Design review of a minibinder against an Actinomycetes YCII-related domain-containing protein

The target is a YCII-related domain-containing protein from Actinomycetes, possibly a single domain of it.

Target sequence: MYFVATGTITHPDEIGPHMPEEIRVLDELREQGVVKEVFRLAVGSGVINILEAGSLEEARAHLGRLPFVALGFMNFEYAEVARLQPSRDR

Starting binder sequence: SPERTAKTTLIYFQIFEGVINTMSQPAFVKLFGYMEDLVDKMLDDGNIDAAQELLDIAEELFRERKGLSPETAKEAKEIMERVREKIEKKRAES

Computed backbone of the complex, before any changes:
């Protein structure tokens, strides 16, 4: 299953000291294939993660391991998405 | 692996572009201190190109940040110049 997680950094002054652990956990999630892509909104504030997980609860548990989420400095909202398949090629 | 960790580091620093103008000036300077620490680690691991990419992101953050006091701007510039010199030195040794 695929998910789009839209994140907001709510405490930008508090996140710096947690960068080393945040990087380590995200690196593990990318290596495991859970976090497929990370985007920043080009205009405005926001972070978008593309996730693959077995359920919404599993996706929440994965991102909940990130210190920014666990400490309440960043929040995610989730939408389950499906990959569109192209029509058969001519 | 050190290359994968370097790439993840670059991703996270790009996230700051979305919040750079909401950070306090002390937090902004601390962020540049963390950037230098991470460059030092990348250079120790031999990841010179990743260190350069991280500096490039920090320079973009600096250009996007508005309203810095002259003192804060000077501190951030000194950090970036120090980092640039470290990268140039490491590249000359390779």
């Amino acid at each position: 299953m695929y998910f789009v997680a839209t994140g907001t950094i709510t405490h930008p002054d508090e996140i710096g000291p947690h960068m080393p652990e945040e990087i380590r956990v995200l690196d593990e999630l990318r290596e495991q294939g859970v976090v497929k892509e990370v985007f920043r909104l080009a205009v405005g504030s926001g972070v978008i993660n593309i996730l693959e997980a077995g359920s919404l609860e599993e996706a929440r548990a994965h991102l909940g391991r990130l210190p920014f989420v666990a400490l309440g400095f960043m929040n995610f909202e989730y939408a389950e998405v499906a990959r569109l398949q192209p029509s058969r090629d001519r | 692996s050190p290359e994968r960790t370097a790439k993840t580091t670059l991703i996270y620093f790009q996230i700051f572009e979305g919040v750079i103008n909401t950070m306090s000036q002390p937090a902004f300077v601390k962020l540049f201190g963390y950037m230098e620490d991470l460059v030092d680690k990348m250079l120790d691991d031999g990841n010179i190109d990743a260190a350069q990419e991280l500096l490039d992101i920090a320079e973009e953050l600096f250009r996007e940040r508005k309203g810095l006091s002259p003192e804060t701007a000077k501190e951030a510039k000194e950090i970036m110049e120090r980092v640039r010199e470290k990268i140039e030195k490491k590249r000359a040794e390779s």

All structures and effects described here come from computer models, and none has been checked by experiment.

The first round, p.Thr9Asn + p.Ile11Val, is disfavored by the calculation. In the binder's first helix, Thr9 rests against target Ile23 and Ile11 against target Val38. One mutation makes a side chain more polar and the other shortens one, so both could weaken nonpolar packing. The mutant has no reliable modelled pose in which to check this, and the starting design is retained.

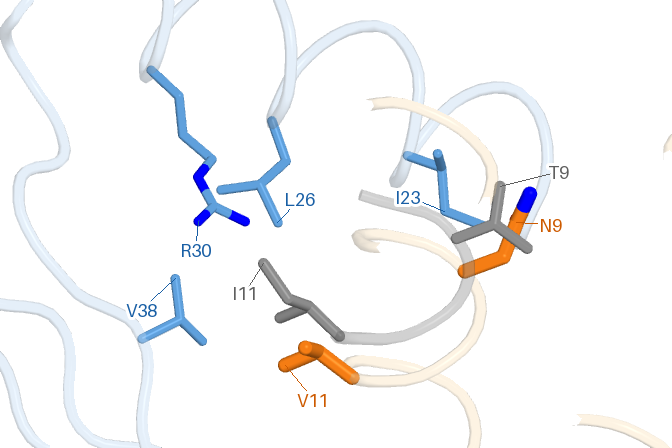
The sites of p.Thr9Asn + p.Ile11Val near target Ile23 and Val38, with old side chains in gray, new ones in orange and target residues in blue. In every panel, a dashed line is a polar contact in that particular model; some don't hold up in repeat predictions, and the text doesn't count them.

For p.Gly18Tyr, the predicted effect is negative. Binder Gly18, also in the first helix, only grazes the target loop at Gly44 and Ser45. There may be too little room for an aromatic ring, although the model cannot place this variant with confidence. Glycine stays.

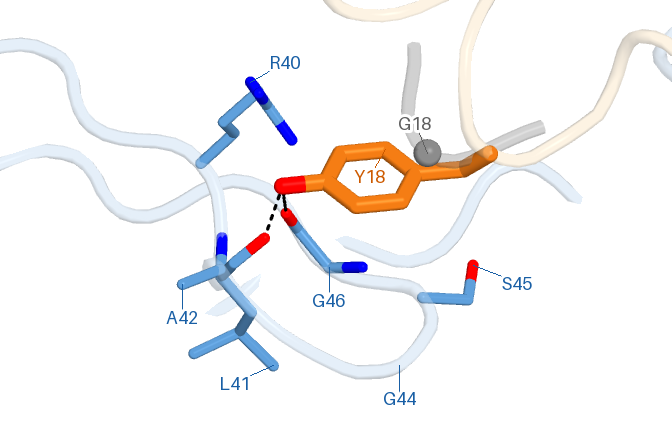
Position 18 in p.Gly18Tyr, with target Arg40, Gly44, Ser45 and Gly46.

With p.Ile11Phe + p.Tyr12Phe, predicted binding is essentially unchanged. Binder Phe11 keeps the contact with target Val38 and also reaches Phe39. Binder Phe12, lacking the tyrosine hydroxyl, loses the hydrogen bond to target Glu22, but still lies against Glu22, Leu26 and Phe68 and trades Met19 for Ile23. Either both mutations are tolerated or their effects cancel, and neither is kept.

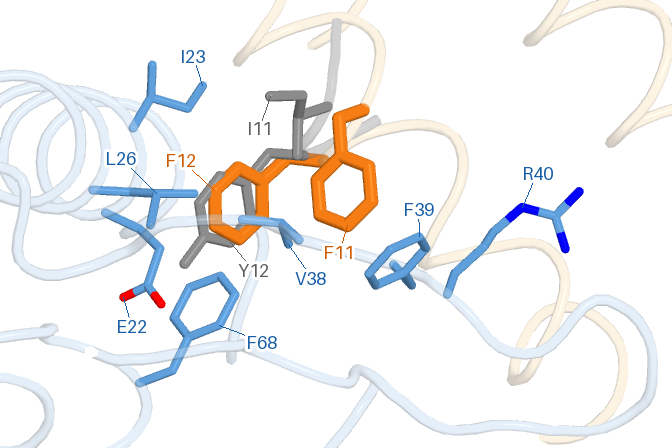
The mutations p.Ile11Phe + p.Tyr12Phe among target Glu22, Leu26, Val38, Phe39 and Phe68.

The pair p.Tyr12Trp + p.Val19Ala is predicted to impair binding and is set aside. Tryptophan demands more space where binder Tyr12 sits among target Met19, Glu22, Leu26 and Phe68, while alanine removes the branches that binder Val19 lays on target Ile9 and Pro12. Crowding or lost packing could each be responsible, and no dependable pose emerges to distinguish them.

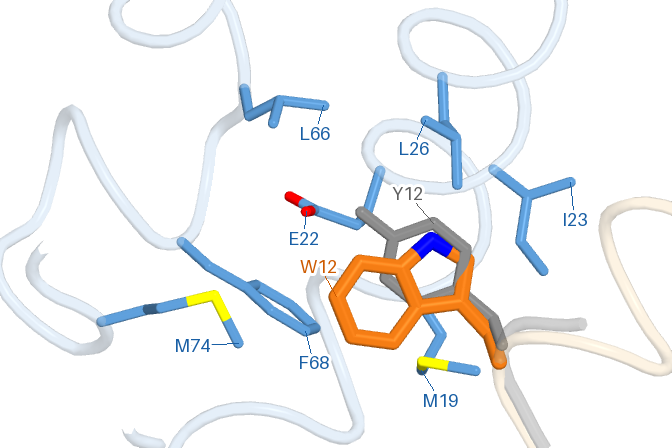
The p.Tyr12Trp site, with target Met19, Glu22, Leu26 and Phe68.

The next round, p.Gly18Asn, leaves predicted binding about the same. Binder Asn18 leans on target Ser45 and forms a hydrogen bond to the backbone of Gly46. The position thus seems to accept a modest polar side chain more readily than tyrosine, though the new bond may only repay the cost of shedding water. The starting design remains the best design so far.

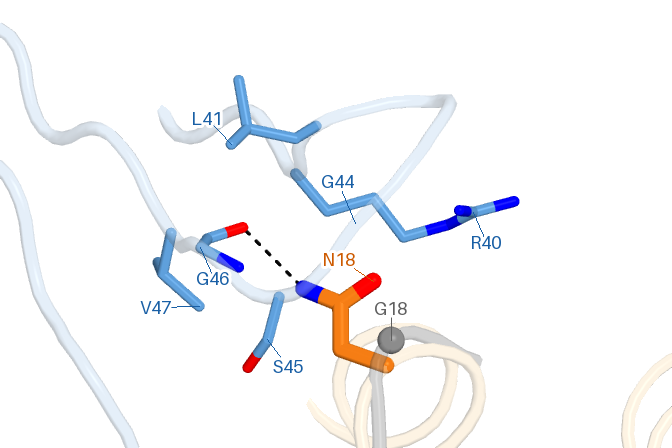
The mutation p.Gly18Asn beside target Ser45 and Gly46.

The mutation p.Phe16Met is strongly favored by the calculation. Phe16, in the binder's first helix, touches the helical target residues Ile15 and Met19, whereas Met16 touches only Ile15. The contacts alone do not explain so large a gain. One possibility is that a slim, flexible side chain lets the helix settle better than a rigid ring does. This variant becomes the best design so far.

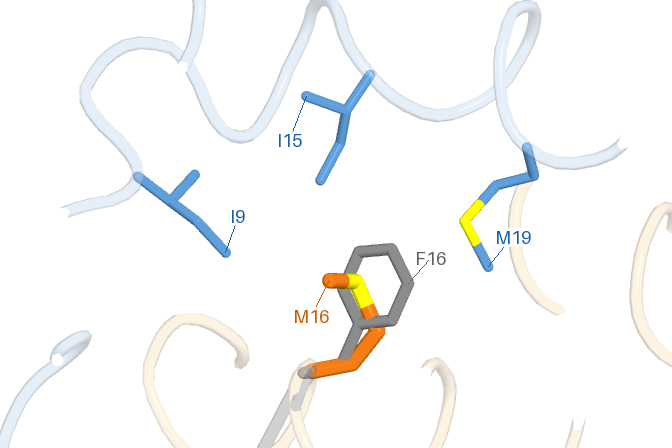
The mutation p.Phe16Met, with target Ile9, Ile15 and Met19.

Added to that design, p.Ile11Glu is predicted to improve binding. Binder position 11 gives up its nonpolar contact with target Val38 and forms a salt bridge with Arg30, on a target helix. Binder Arg4 is also no longer close to the like charge of Arg30, and binder Met16 now reaches target Met19. Charge pairing with the arginine is a plausible source of the gain, and Glu11 is carried forward with Met16.

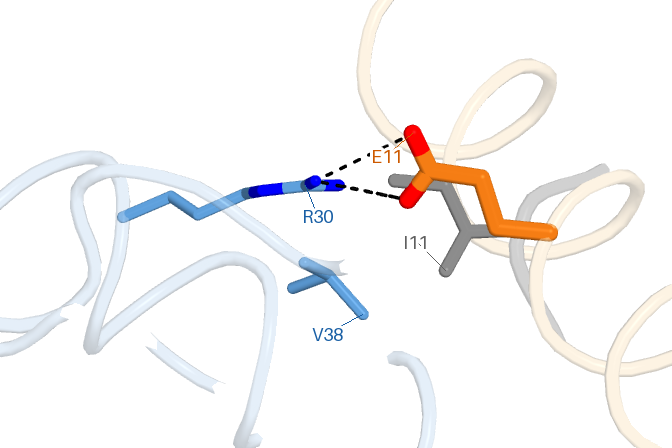
The mutation p.Ile11Glu, with target Arg30 and Val38.

The calculation is indifferent to p.Thr22Glu. At the end of the binder's first helix, threonine and glutamate alike merely brush target Pro12 and Asp13. The added negative charge is probably too peripheral to be much repelled by the aspartate, and the mutation is not adopted.

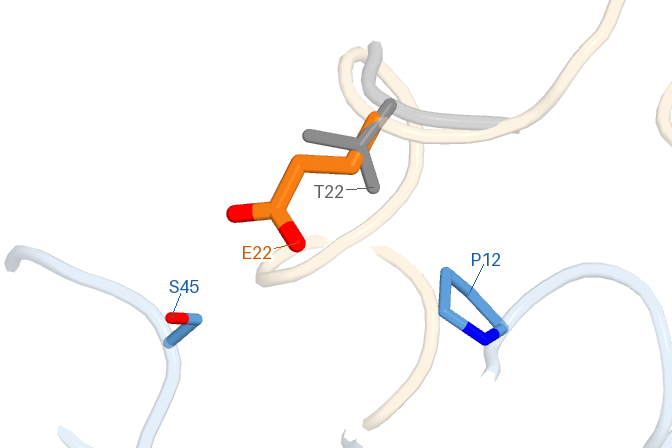
The mutation p.Thr22Glu, with target Pro12 and Ser45.

For p.Ala27Leu, predicted binding is sharply reduced. Ala27, in the binder's second helix, sits against target Asp13, the residue to which binder Ser24 makes hydrogen bonds. A bulky nonpolar group could force the two surfaces apart and disturb those bonds. That remains an inference, because the mutant yields no trustworthy pose. Alanine is retained.

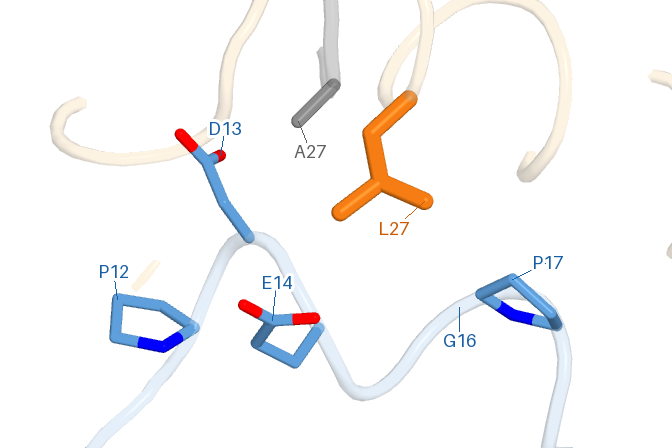
The p.Ala27Leu site, with target Pro12, Asp13, Gly16 and Pro17.

The combination p.Thr9Phe + p.Ile15Leu has a large negative predicted effect. Binder Phe9 adds target Pro20 to its contact with Ile23, and binder Leu15 adds target Arg40 to its contact with Val47. Elsewhere, however, binder Thr5 loses its hydrogen bond to target Asp27, binder Thr8 leaves target Leu26, and binder Met16 leaves target Met19. The new packing seems to come at the price of shifting the first helix. Either mutation could cause this, and both are dropped.

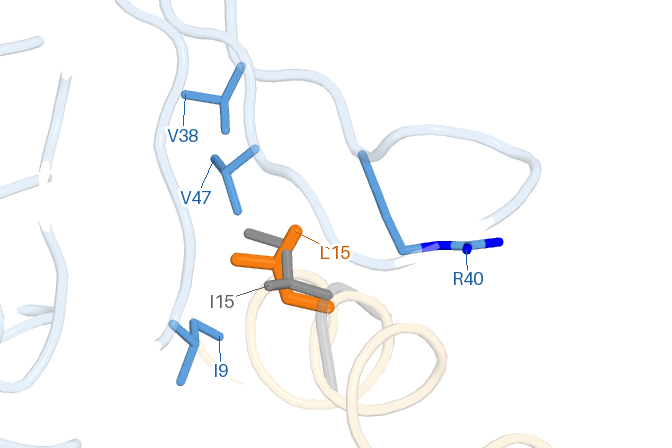
The p.Ile15Leu site, with target Ile9, Val38, Arg40 and Val47.

With p.Thr22Ala, there is no appreciable change in predicted binding. Binder Ala22 skims target Pro12 and Asp13 just as threonine does. Since shortening this side chain matters as little as charging it, the position appears to contribute little, and Thr22 stays.

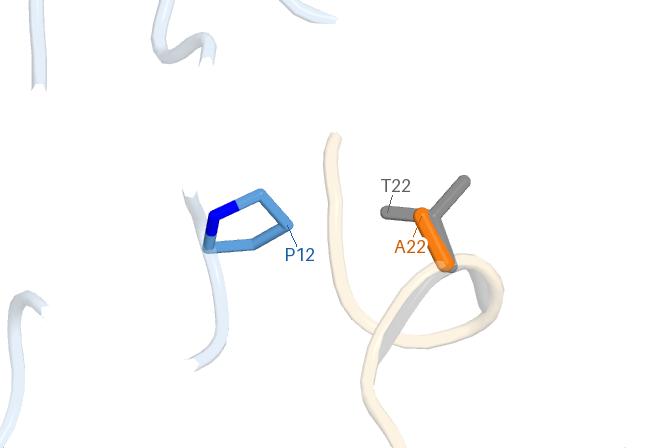
The mutation p.Thr22Ala near target Pro12.

The calculation disfavors p.Gln14Arg + p.Ile15Lys. Binder position 14 hardly meets target Arg40 before or after, and binder Lys15 still lies on the strand residue Val47 of the target, while binder Met16 loses target Met19. Added positive charge may be unwelcome near an arginine, and lysine may suit a nonpolar strand surface less well than isoleucine. The round cannot separate these explanations, and neither mutation is kept.

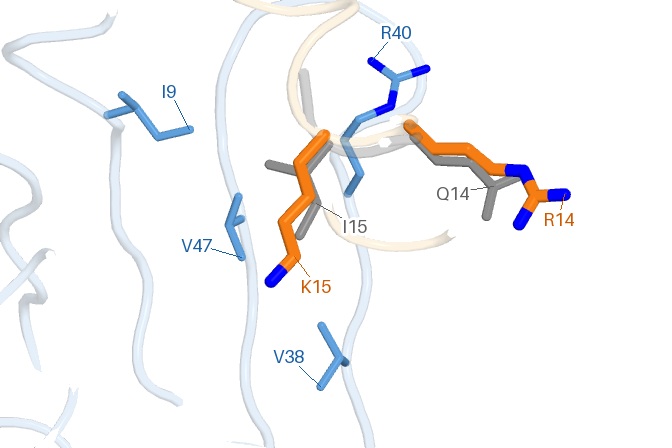
The mutations p.Gln14Arg + p.Ile15Lys, with target Val38, Arg40 and Val47.

Predicted binding holds roughly steady with p.Ser24Ala + p.Tyr34Arg. In the loop between the binder's first two helices, Ala24 loses the side-chain hydrogen bond to target Asp13 but keeps the backbone one. In the second helix, Arg34 stays on target Gly16 and lets go of Pro17. The serine hydroxyl and tyrosine ring therefore look dispensable, at least in this combination, but the pair offers no gain and is not taken up.

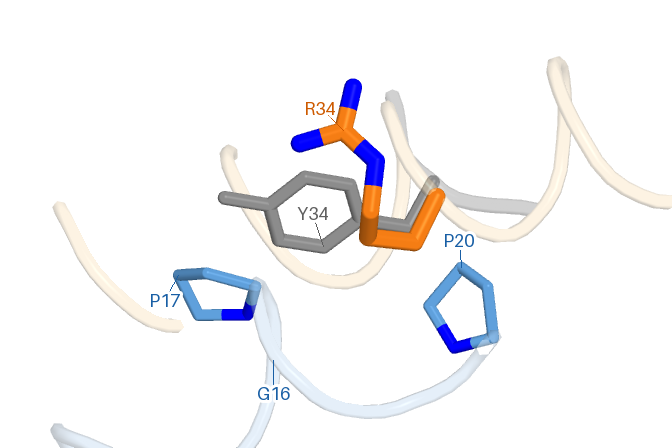
The p.Tyr34Arg site, with target Gly16, Pro17 and Pro20.

The mutations p.Val19Phe + p.Tyr34Trp together reduce predicted binding. Binder Phe19 keeps target Ile9 but moves off Pro12 toward Thr8 and Ser45, and binder Met16 again loses target Met19. Binder Trp34 covers target Gly16 and Pro17 as tyrosine does. The altered contacts make position 19 the likelier cause, although neither mutation is examined alone. Val19 and Tyr34 remain.

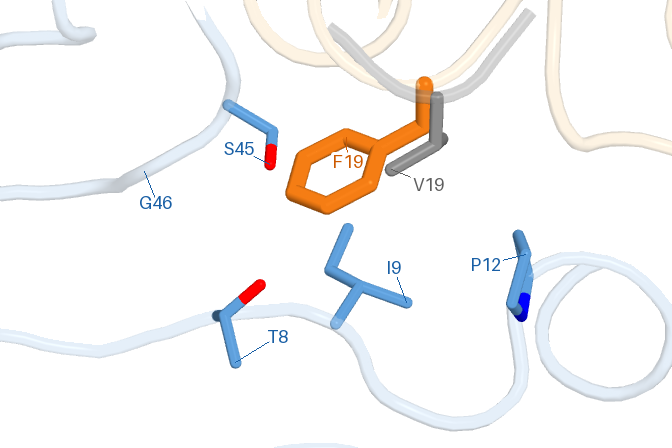
The p.Val19Phe site, with target Thr8, Ile9, Pro12 and Ser45.

For p.Gln14His, the predicted effect is neutral. Binder His14, like the glutamine it replaces, makes only glancing contact with target Arg40. Exchanging one polar side chain for another at the rim of the interface seems to matter little, so the best design so far stands.

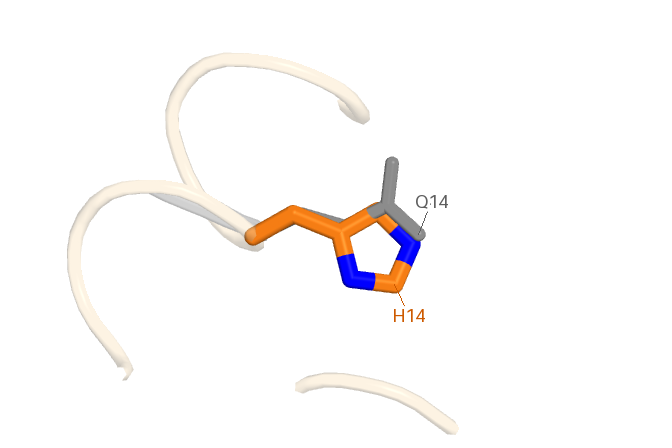
The mutation p.Gln14His, with no target residue near enough to be drawn.

The substitution p.Glu11Gln is predicted to impair binding. Glutamine has nearly the shape of glutamate without its charge, and the salt bridge from binder position 11 to target Arg30 becomes a hydrogen bond. Binder Arg4 gains packing against target Glu31, while binder Met16 loses target Met19. The comparison suggests that the negative charge itself matters, and Glu11 is retained.

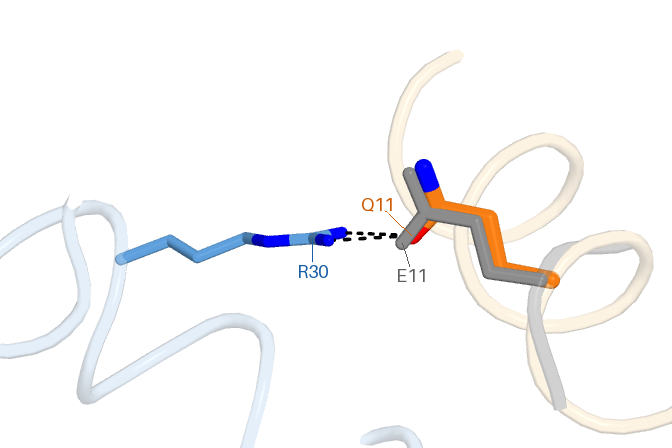
The mutation p.Glu11Gln beside target Arg30.

With p.Arg4Met + p.Leu38Phe, predicted binding is greatly improved. Near the start of the binder's first helix, Arg4 has a salt bridge with target Glu31, whereas Met4 lies against target Asp27. In the second helix, Leu38 has no consistent contact with the target, but Phe38 reaches Met19, Pro20 and Ile23. Binder Tyr12 and Met16 both lose target Met19, so the Met16 contact with it is apparently not essential. Covering this nonpolar patch with a ring is an attractive explanation, though the credit belongs to the pair. Both mutations join Glu11 and Met16 in the new best design so far.

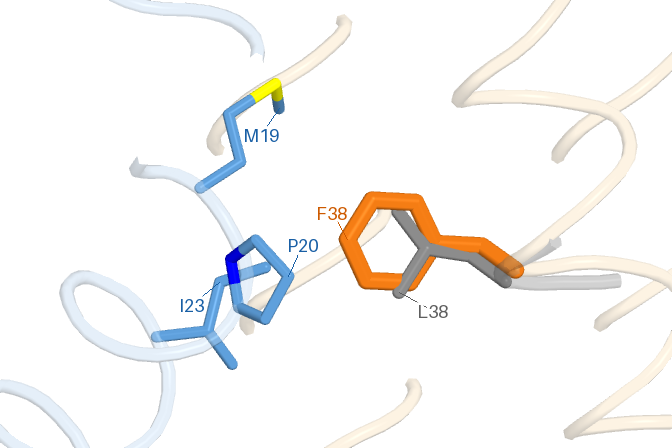
The p.Leu38Phe site, with target Met19, Pro20 and Ile23.

On this background, the reversion p.Glu11Ile is disfavored by the calculation. Binder Ile11 returns to target Val38 and gives up the salt bridge with Arg30. Binder Lys7 is no longer close to the like charge of that arginine, but any relief appears insufficient. Glutamate is now preferred over isoleucine in two settings, and it stays.

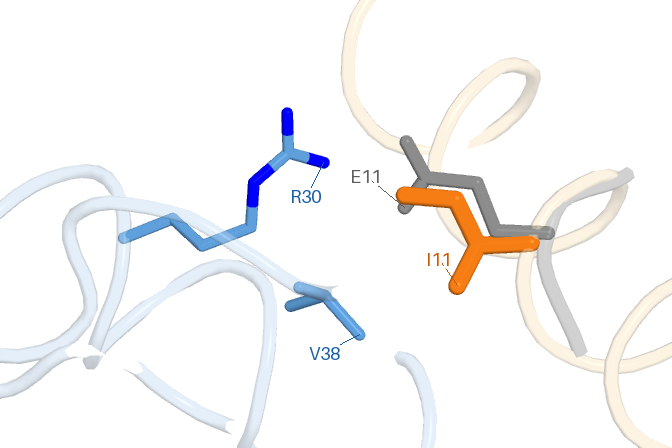
The mutation p.Glu11Ile, with target Arg30 and Val38.

The charge reversal p.Glu17Arg leaves predicted binding much as it was. Binder Glu17, in the first helix, packs against target Arg40 and forms a salt bridge with it, while Arg17 puts a like charge there. Binder Met23 gains a contact with target Pro12. That may compensate, or the salt bridge may simply be worth little; the contacts do not settle it. Glu17 is kept.

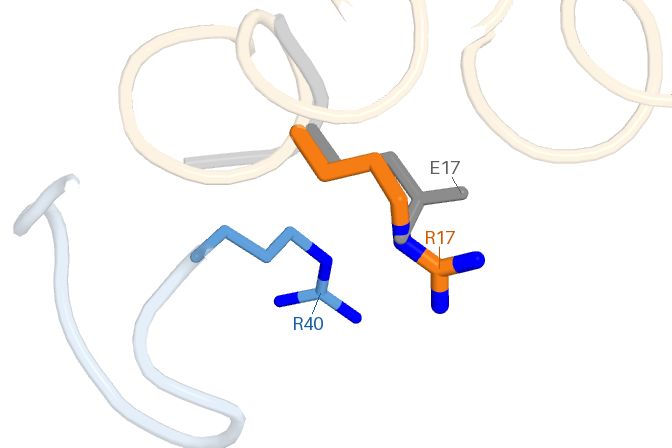
The mutation p.Glu17Arg beside target Arg40.

The best design overall carries p.Arg4Met + p.Ile11Glu + p.Phe16Met + p.Leu38Phe. It is strongly favored over the starting design by the calculation, and its interface is modelled with confidence.

Final binder sequence: SPEMTAKTTLEYFQIMEGVINTMSQPAFVKLFGYMEDFVDKMLDDGNIDAAQELLDIAEELFRERKGLSPETAKEAKEIMERVREKIEKKRAES

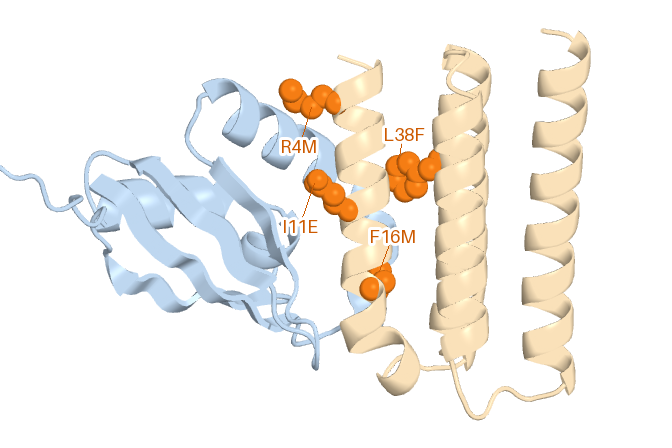
The whole final complex, with the target in pale blue, the binder in pale orange and the side chains that differ from the start as orange spheres.

The predictions favor a binder whose first helix carries most of the interface. Binder Thr5 and Thr8 make hydrogen bonds to target Asp27, with Thr8 also bonding to Arg30, and an aromatic residue at binder position 12 sits against target Glu22, Ile23, Leu26 and Phe68. The clearest individual preferences are methionine over phenylalanine at position 16, against target Ile15, and a negative charge at position 11, facing target Arg30. Phenylalanine at position 38, over target Met19, Pro20 and Ile23, is favored together with methionine at position 4.

The predictions also favor keeping binder Ala27 small against target Asp13 and avoiding a large ring at position 18. Binder Thr9, Ile15 and Val19, which meet target Ile23, Val47, and Ile9 with Pro12, respectively, are best left as compact branched residues, with the caveat that their replacements are disfavored only in paired mutations. Tryptophan at position 12 warrants the same qualified caution. Binder positions 17 and 22 tolerate the substitutions tried, as does position 14 with histidine, and none of these offers a predicted gain.